Fitting an antibody to a charged helical surface

The site on this bacterial MTH1187 family thiamine-binding protein mixes acids and bases with exposed hydrophobic side chains, across helices and loops. A binder must cover the greasy parts while finding partners for the charges it shields from water.

Target: MPMFQITIIPITGKTNIGVSDYIAEIIQFLKESKADYTLTPTATVVNCDTIEECFATMYKMHTLLFDRHNLPRIITNIMIDDRRDIKATPQDKIRDVEDKLI

Starting antibody: VH: QVQLQQPGAELVRPGASVKLSCKASGYTFILFYINWFKQRPDQGLEWIGRIDPRFSNTHYNQKFKDKAILTVDRSSSTAYMQLSSLTSEDSAVYYCTRDFGPSPTRTGDDYWGQGTSVTVSS VL: DVVMTQTPLSLPVSLGDQASISCRSSQTLVHEYGISYVHWYLQKPGQSPKLLIYKVSKRESGVPDRFSGSGSGTDFTLKISRVEAEDLGVYFCSQTLNGVSTFGGGTKLEIK

This is the structural model for those sequences.
Amino acid sequence: MPMFQITIIPITGKTNIGVSDYIAEIIQFLKESKADYTLTPTATVVNCDTIEECFATMYKMHTLLFDRHNLPRIITNIMIDDRRDIKATPQDKIRDVEDKLI
Amino acid sequence: QVQLQQPGAELVRPGASVKLSCKASGYTFILFYINWFKQRPDQGLEWIGRIDPRFSNTHYNQKFKDKAILTVDRSSSTAYMQLSSLTSEDSAVYYCTRDFGPSPTRTGDDYWGQGTSVTVSS
Amino acid sequence: DVVMTQTPLSLPVSLGDQASISCRSSQTLVHEYGISYVHWYLQKPGQSPKLLIYKVSKRESGVPDRFSGSGSGTDFTLKISRVEAEDLGVYFCSQTLNGVSTFGGGTKLEIK
């Protein structure tokens, strides 16, 4: 299953709206979309069914704040992991590392 | 609350056209596809097509390619389906639905309009 | 086009019975990554369909755990462990392959 890690950094000239409010909007969208996601302090990890779904989800997450707010700039960092030789989830990857700890 | 509002009924004459509306609320309209379905009495559902409201691009069931035209008005968050050259075989209930996209439909059609009953009679 | 064949067409039950509804496709419904986009809906009289199960086995929010879905390839099943009066109506399976959606003909769940 393909997955991506995404960090969305809204650039605003305003101090009356915190970045956490914007991130909450994006996470609420993921909840409404029944997405398989994990929020971390620095990024959001999303499992997708297909690579096409990954790109569609990334596109929607990036554009959502532009669609709802008059923001001048958004910087987005993305890492995609598209492994097709086995089925692995983010939890499977973490479990595999944890099983190797002494 | 996510809602898709459709008018309850349309009575039309054979050979005419009708434009059915589907007004979306409770979510960001351009982030989700709209599908359209036909259901005749005591029968299954037929998929007519879908539209991506952001770009207005469409994908039709081959059966409906010359029958239906899907459009959107982004400013009013409303999807439309125009049915042309109506015959008695077009008498049905027509539903609009929300779909996450991309194709294939990952989560099914999670929200349905109440349907518009189209009756074609002379 | 993919044809979805539901059996039975009518399923009379007593309240509290287990019910099982089958949906068979004319083609293998394995998308890339081994996923099947098969969904189940309930349409109560005078209402629009409502999503029950998506992606073969995932319950929609608010759907009781007495509903379960299973299957792979061409054969898919919806089970209701204990039928309640609110479960009566017509059940549809659907699939999407290459962006083209098709529905089964429906199974009417009704009281004996």

All structures and outcomes here are computed, with the effect of each change inferred from modelling rather than measured. Numbering runs sequentially along each chain. Antibody residues are marked heavy-chain or light-chain; their contact partners belong to the target. Each candidate modifies the baseline, the best design so far.

Would heavy-chain R54A/P102G mature affinity? The arginine touches target Y59, hydrogen-bonds to T63 and pairs with D67; the proline rests on E53 and A56.

Prediction: No, affinity stays about flat, and the baseline stands. Both smaller residues only graze the target. The pose shifts, and a new hydrogen bond from heavy-chain S103 to E53 may help compensate.

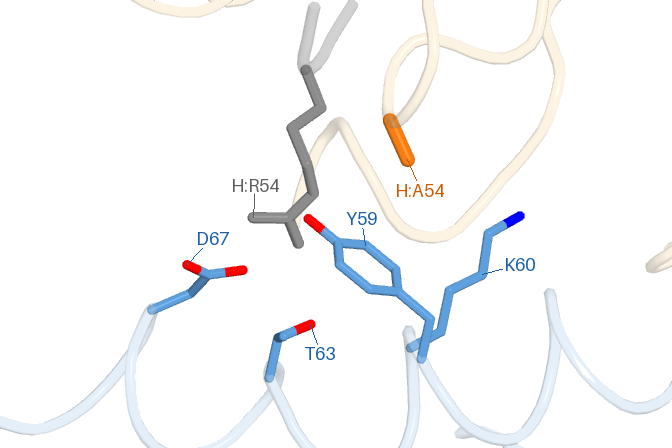
Heavy-chain R54A near Y59, K60, T63 and D67, with the old side chain gray, the new one orange and target residues blue. Dashes in these pictures mark polar contacts in a single prediction; some don't hold up in repeat predictions, and the text doesn't count them.

True or false: heavy-chain T28R/F55W/R106Q with light-chain I35R weakens binding? The original residues respectively hydrogen-bond to R68, cover Y59, pair with E53 and touch D49.

Prediction: True, it binds less well. No reliable pose emerges, so explanations are tentative, but an arginine facing target R68 could be repelled.

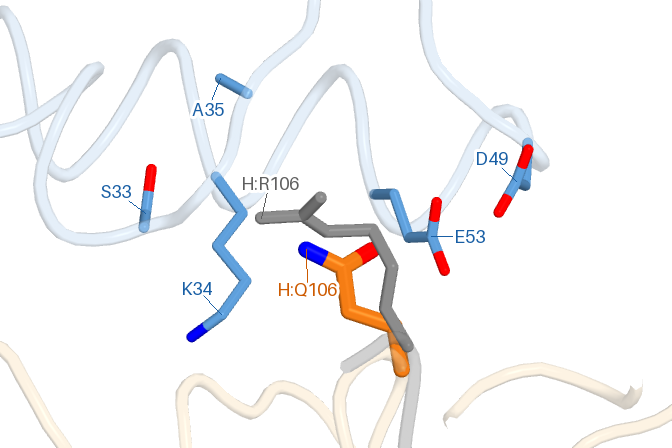
Heavy-chain R106Q near target S33, K34 and E53.

Is heavy-chain I30T/F32V/R106E with light-chain Y33F beneficial, detrimental or neutral? The heavy-chain residues meet D67, F29 and E53, respectively; the tyrosine hydrogen-bonds to D82 and R84.

Prediction: Strongly detrimental, with no dependable pose. Losing the tyrosine hydroxyl and placing an acid near target E53 are both plausible costs.

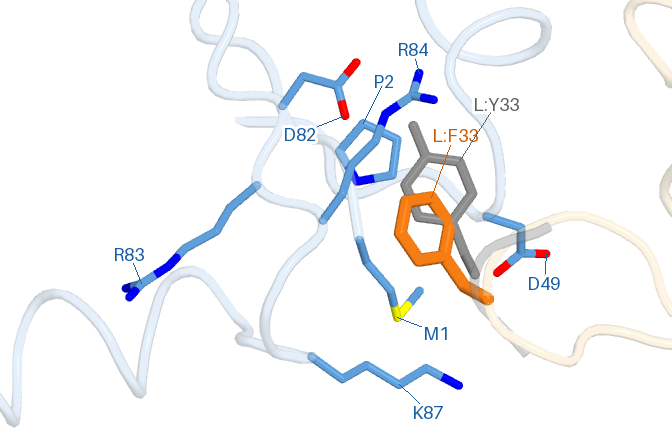
Light-chain Y33F near target P2, D82 and R84.

Would heavy-chain L31I with light-chain I35V/Y37H/K55R mature affinity? The leucine nestles against F29, K60 and L64. The light-chain trio borders D49, the lysine forming a salt bridge.

Prediction: No, it erodes affinity sharply. The pose is uncertain, but these mostly conservative swaps suggest that shape matters alongside chemical class.

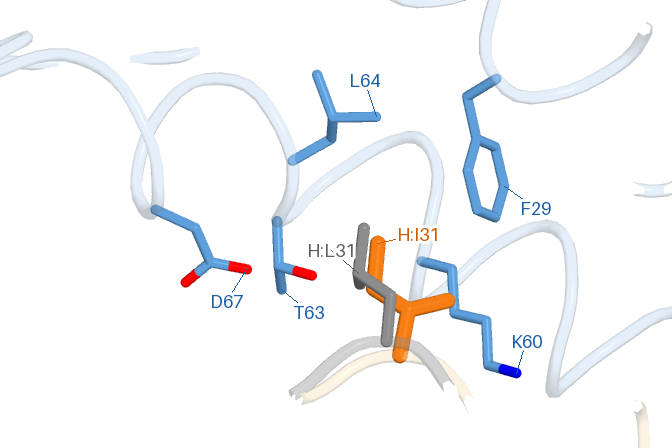
Heavy-chain L31I, overlaid on the baseline pose, near target F29, K60 and L64.

True or false: heavy-chain I30N with light-chain H31V/I35R/K55Y weakens binding? The heavy-chain isoleucine touches D67, the histidine grazes T50, and the other two contact D49.

Prediction: True, it binds less well, and its placement is unresolved. The added arginine may be a poor substitute for the lysine's pairing with target D49.

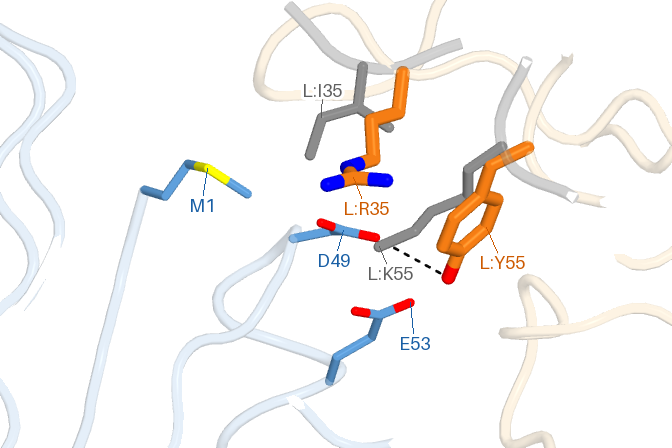
Light-chain I35R/K55Y near target M1, D49 and E53.

Which label fits heavy-chain T28Y/R106H with light-chain I35K/K55H: beneficial, detrimental or neutral? The heavy-chain pair engages R68 and E53, the light-chain pair D49.

Prediction: Detrimental. The model settles on no pose; histidine, usually uncharged, probably cannot sustain either salt bridge.

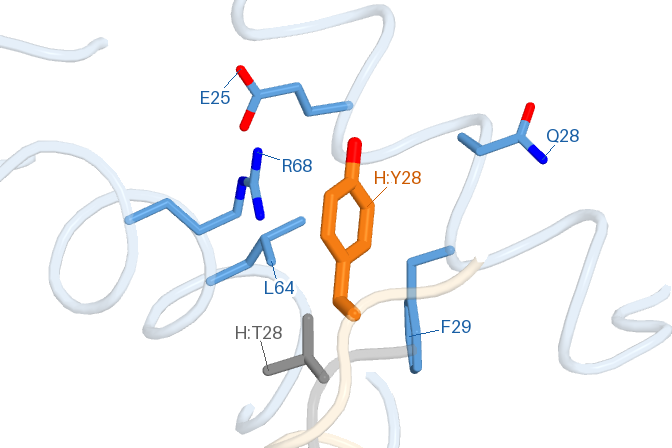
Heavy-chain T28Y near target F29, L64 and R68.

Would heavy-chain R54N/F100L with light-chain Y33F/Y54H mature affinity? In order, the old residues pair with D67, lie across F29, S33 and K60, hydrogen-bond to D82 and R84, and rest on K34.

Prediction: No, affinity falls steeply, without a trustworthy pose. The same tyrosine hydroxyl is missing again, though smaller side chains elsewhere could also contribute.

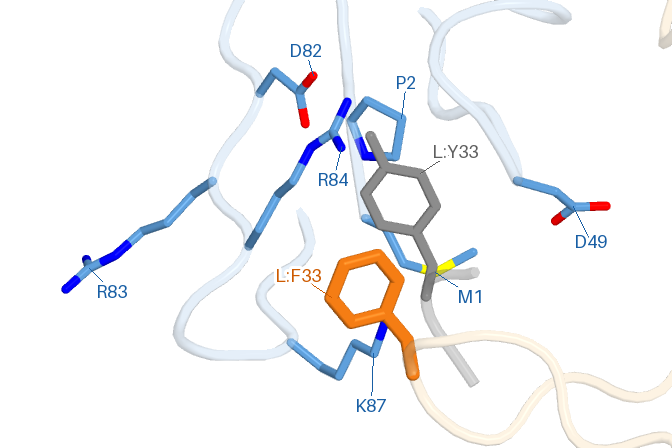
Light-chain Y33F, overlaid on the baseline pose, near target D82 and R84.

True or false: heavy-chain T28I/R98F/G101L with light-chain G34S weakens binding? The threonine hydrogen-bonds to R68, the arginine and heavy-chain glycine graze E32 and K60, and the light-chain glycine has no steady partner.

Prediction: True, it binds less well, with placement in doubt. Isoleucine cannot keep that hydrogen bond, and replacing glycines may strain the loops.

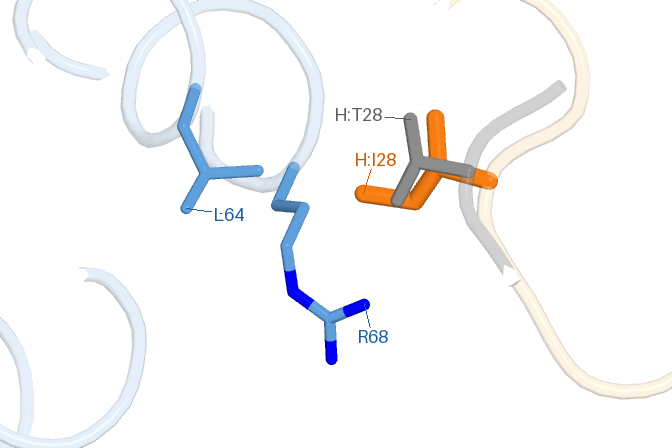
Heavy-chain T28I near target L64 and R68.

Is heavy-chain R54F with light-chain K55L beneficial, detrimental or neutral? These bases pair with D67 and D49, respectively.

Prediction: Strongly detrimental, and no convincing pose forms. Hydrophobic replacements would leave two target acids without their partners.

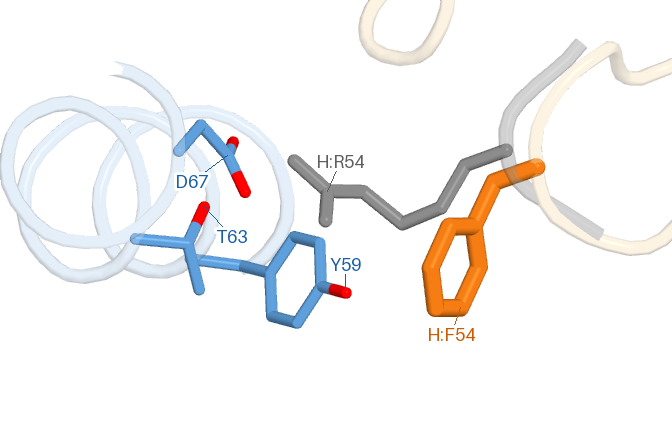
Heavy-chain R54F, overlaid on the baseline pose, near target Y59, T63 and D67.

Would heavy-chain L31W/R54I with light-chain Y54D/K55E mature affinity? The originals respectively contact the F29 and L64 patch, D67, K34 and D49.

Prediction: No, it erodes affinity greatly. The geometry is unclear, but tryptophan may crowd the patch and glutamate may repel target D49.

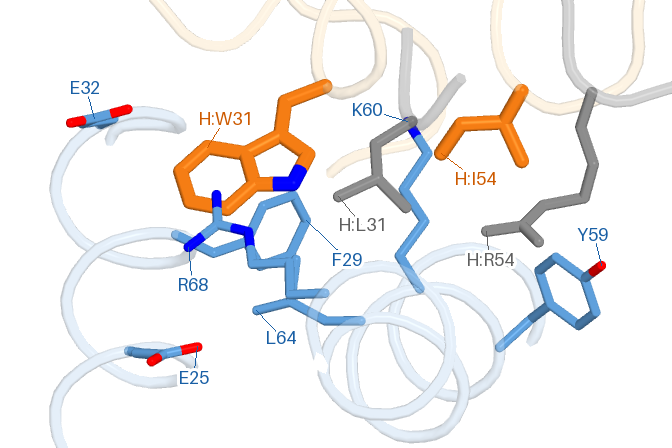
Heavy-chain L31W/R54I near target F29, Y59, K60 and L64.

True or false: heavy-chain F32L/P102A weakens binding? The phenylalanine meets F29; the proline touches E53 and A56.

Prediction: True, it binds less well, with no secure pose. Since the proline was replaced earlier without net cost, suspicion leans toward the lost aromatic ring.

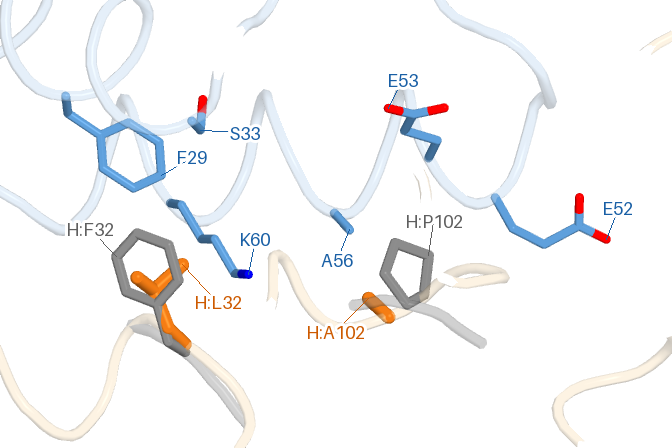
Heavy-chain F32L/P102A near target F29, E53 and A56.

Choose beneficial, detrimental or neutral for heavy-chain L31I with light-chain G34R. The leucine sits against F29, K60 and L64; the glycine makes no lasting contact.

Prediction: Strongly detrimental, with the pose undetermined. Isoleucine branches closer to the backbone and may fit poorly, though neither candidate carrying it tests it alone.

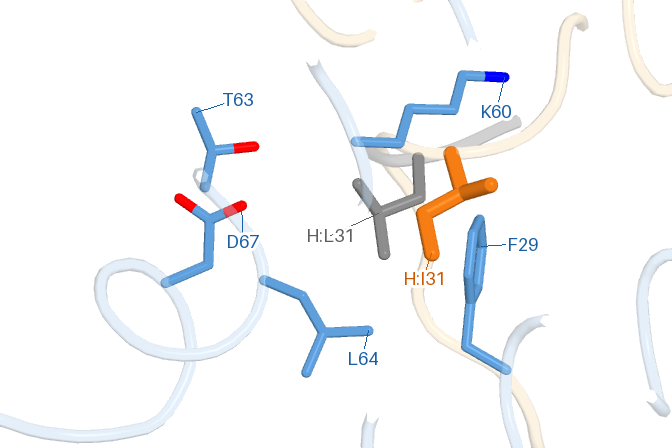
Heavy-chain L31I, overlaid on the baseline pose, near target F29, K60 and L64.

Would heavy-chain F32Y/R106A mature affinity? The ring touches F29; the arginine bonds to the S33 backbone and pairs with E53.

Prediction: No, affinity drops sharply and no firm pose emerges. An added hydroxyl beside target F29, the lost salt bridge, or both could be responsible.

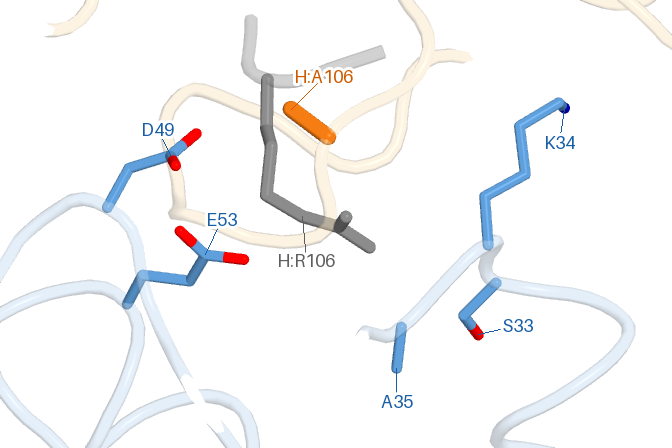
Heavy-chain R106A, overlaid on the baseline pose, near target S33 and E53.

True or false: heavy-chain P104R with light-chain E60D weakens binding? The proline has no steady contact, while the glutamate pairs with K34.

Prediction: False; it binds better and becomes the baseline. The shorter acid keeps its salt bridge, and the arginine finds no steady partner. Heavy-chain F100 gains contact with T57, and heavy-chain R106 with S33 and A35, perhaps because removing proline lets their loop settle.

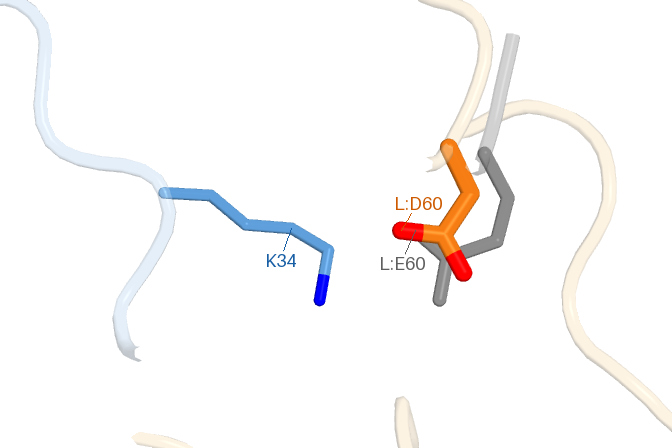
Light-chain E60D beside target K34.

Is heavy-chain T105S/R106S/D109M with light-chain L97F beneficial, detrimental or neutral? Only the arginine has steady contacts, with S33, A35, E53 and T57.

Prediction: Strongly beneficial, giving a new baseline. Heavy-chain S105 hydrogen-bonds to E52, while the other new residues make no steady contact. Heavy-chain F100 trades T57 and K60 for K34, and heavy-chain R104 now pairs with E52. The loop's rearrangement may outweigh the lost arginine contacts, but no single change earns the credit.

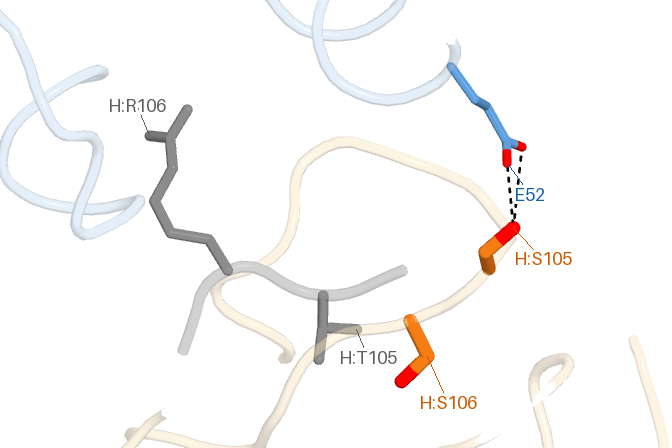
Heavy-chain T105S/R106S near target E52, with the previous binder overlaid on the new pose.

Would heavy-chain R54S with light-chain I35L mature affinity? The arginine engages Y59 and D67; the isoleucine touches M1 and D49.

Prediction: No, it erodes affinity greatly. Serine bonds to K60 instead, and leucine keeps only D49. The lost contacts may matter together, since alanine at heavy-chain 54 was tolerated in an earlier setting.

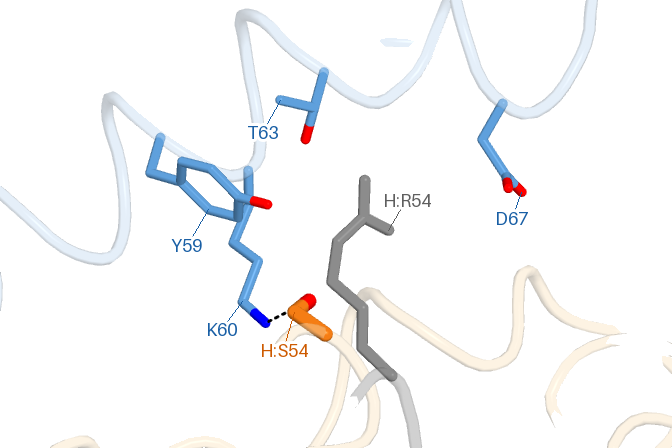
Heavy-chain R54S near target Y59, K60 and D67.

True or false: light-chain Y33R/D60L weakens binding? The tyrosine touches M1, P2 and T50 and hydrogen-bonds to D82 and R84; the aspartate pairs with K34.

Prediction: True, it binds far less well. Arginine gains a salt bridge to D82 but sits near the positive R84, while leucine merely touches K34. Repulsion and the lost lysine pairing probably outweigh the gain.

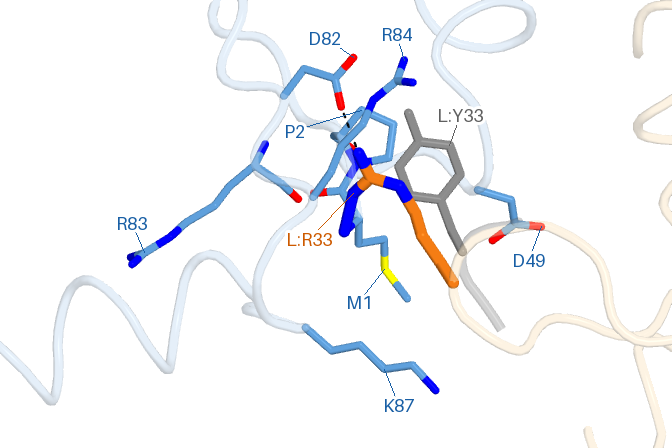
Light-chain Y33R near target P2, D82 and R84.

The best design carries heavy-chain P104R/T105S/R106S/D109M and light-chain E60D/L97F. It is predicted to bind far better than the start, with a confidently modelled interface.

Final antibody: VH: QVQLQQPGAELVRPGASVKLSCKASGYTFILFYINWFKQRPDQGLEWIGRIDPRFSNTHYNQKFKDKAILTVDRSSSTAYMQLSSLTSEDSAVYYCTRDFGPSRSSTGMDYWGQGTSVTVSS VL: DVVMTQTPLSLPVSLGDQASISCRSSQTLVHEYGISYVHWYLQKPGQSPKLLIYKVSKRDSGVPDRFSGSGSGTDFTLKISRVEAEDLGVYFCSQTFNGVSTFGGGTKLEIK

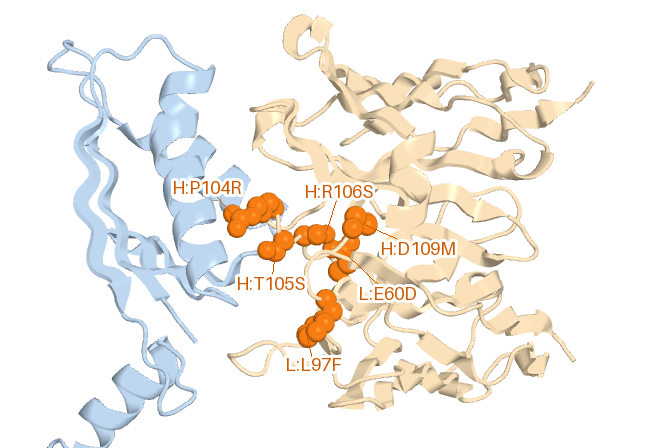
The whole final complex, with the target pale blue, the antibody pale orange and changed side chains as orange spheres.

Because changes come in groups, preferences at individual positions remain inferences. The predictions favor leucine and phenylalanine at heavy-chain 31 and 32 against the target's F29 patch, with threonine at heavy-chain 28 bonding to R68. They favor tyrosine at light-chain 33, whose hydroxyl can serve both D82 and R84.

They also favor matched charges: light-chain K55 for target D49, an acid at light-chain 60 and heavy-chain 110 for K34, and heavy-chain R98 for E32. Heavy-chain R54 suits Y59 and D67 in the final pose. Heavy-chain R104 and S105 engage E52, and in that arrangement the arginine at heavy-chain 106 is dispensable. The predictions discourage reshaping the hydrophobic contacts, dropping the tyrosine hydroxyl, putting like charges together and leaving target D49 or K34 short of a charged partner.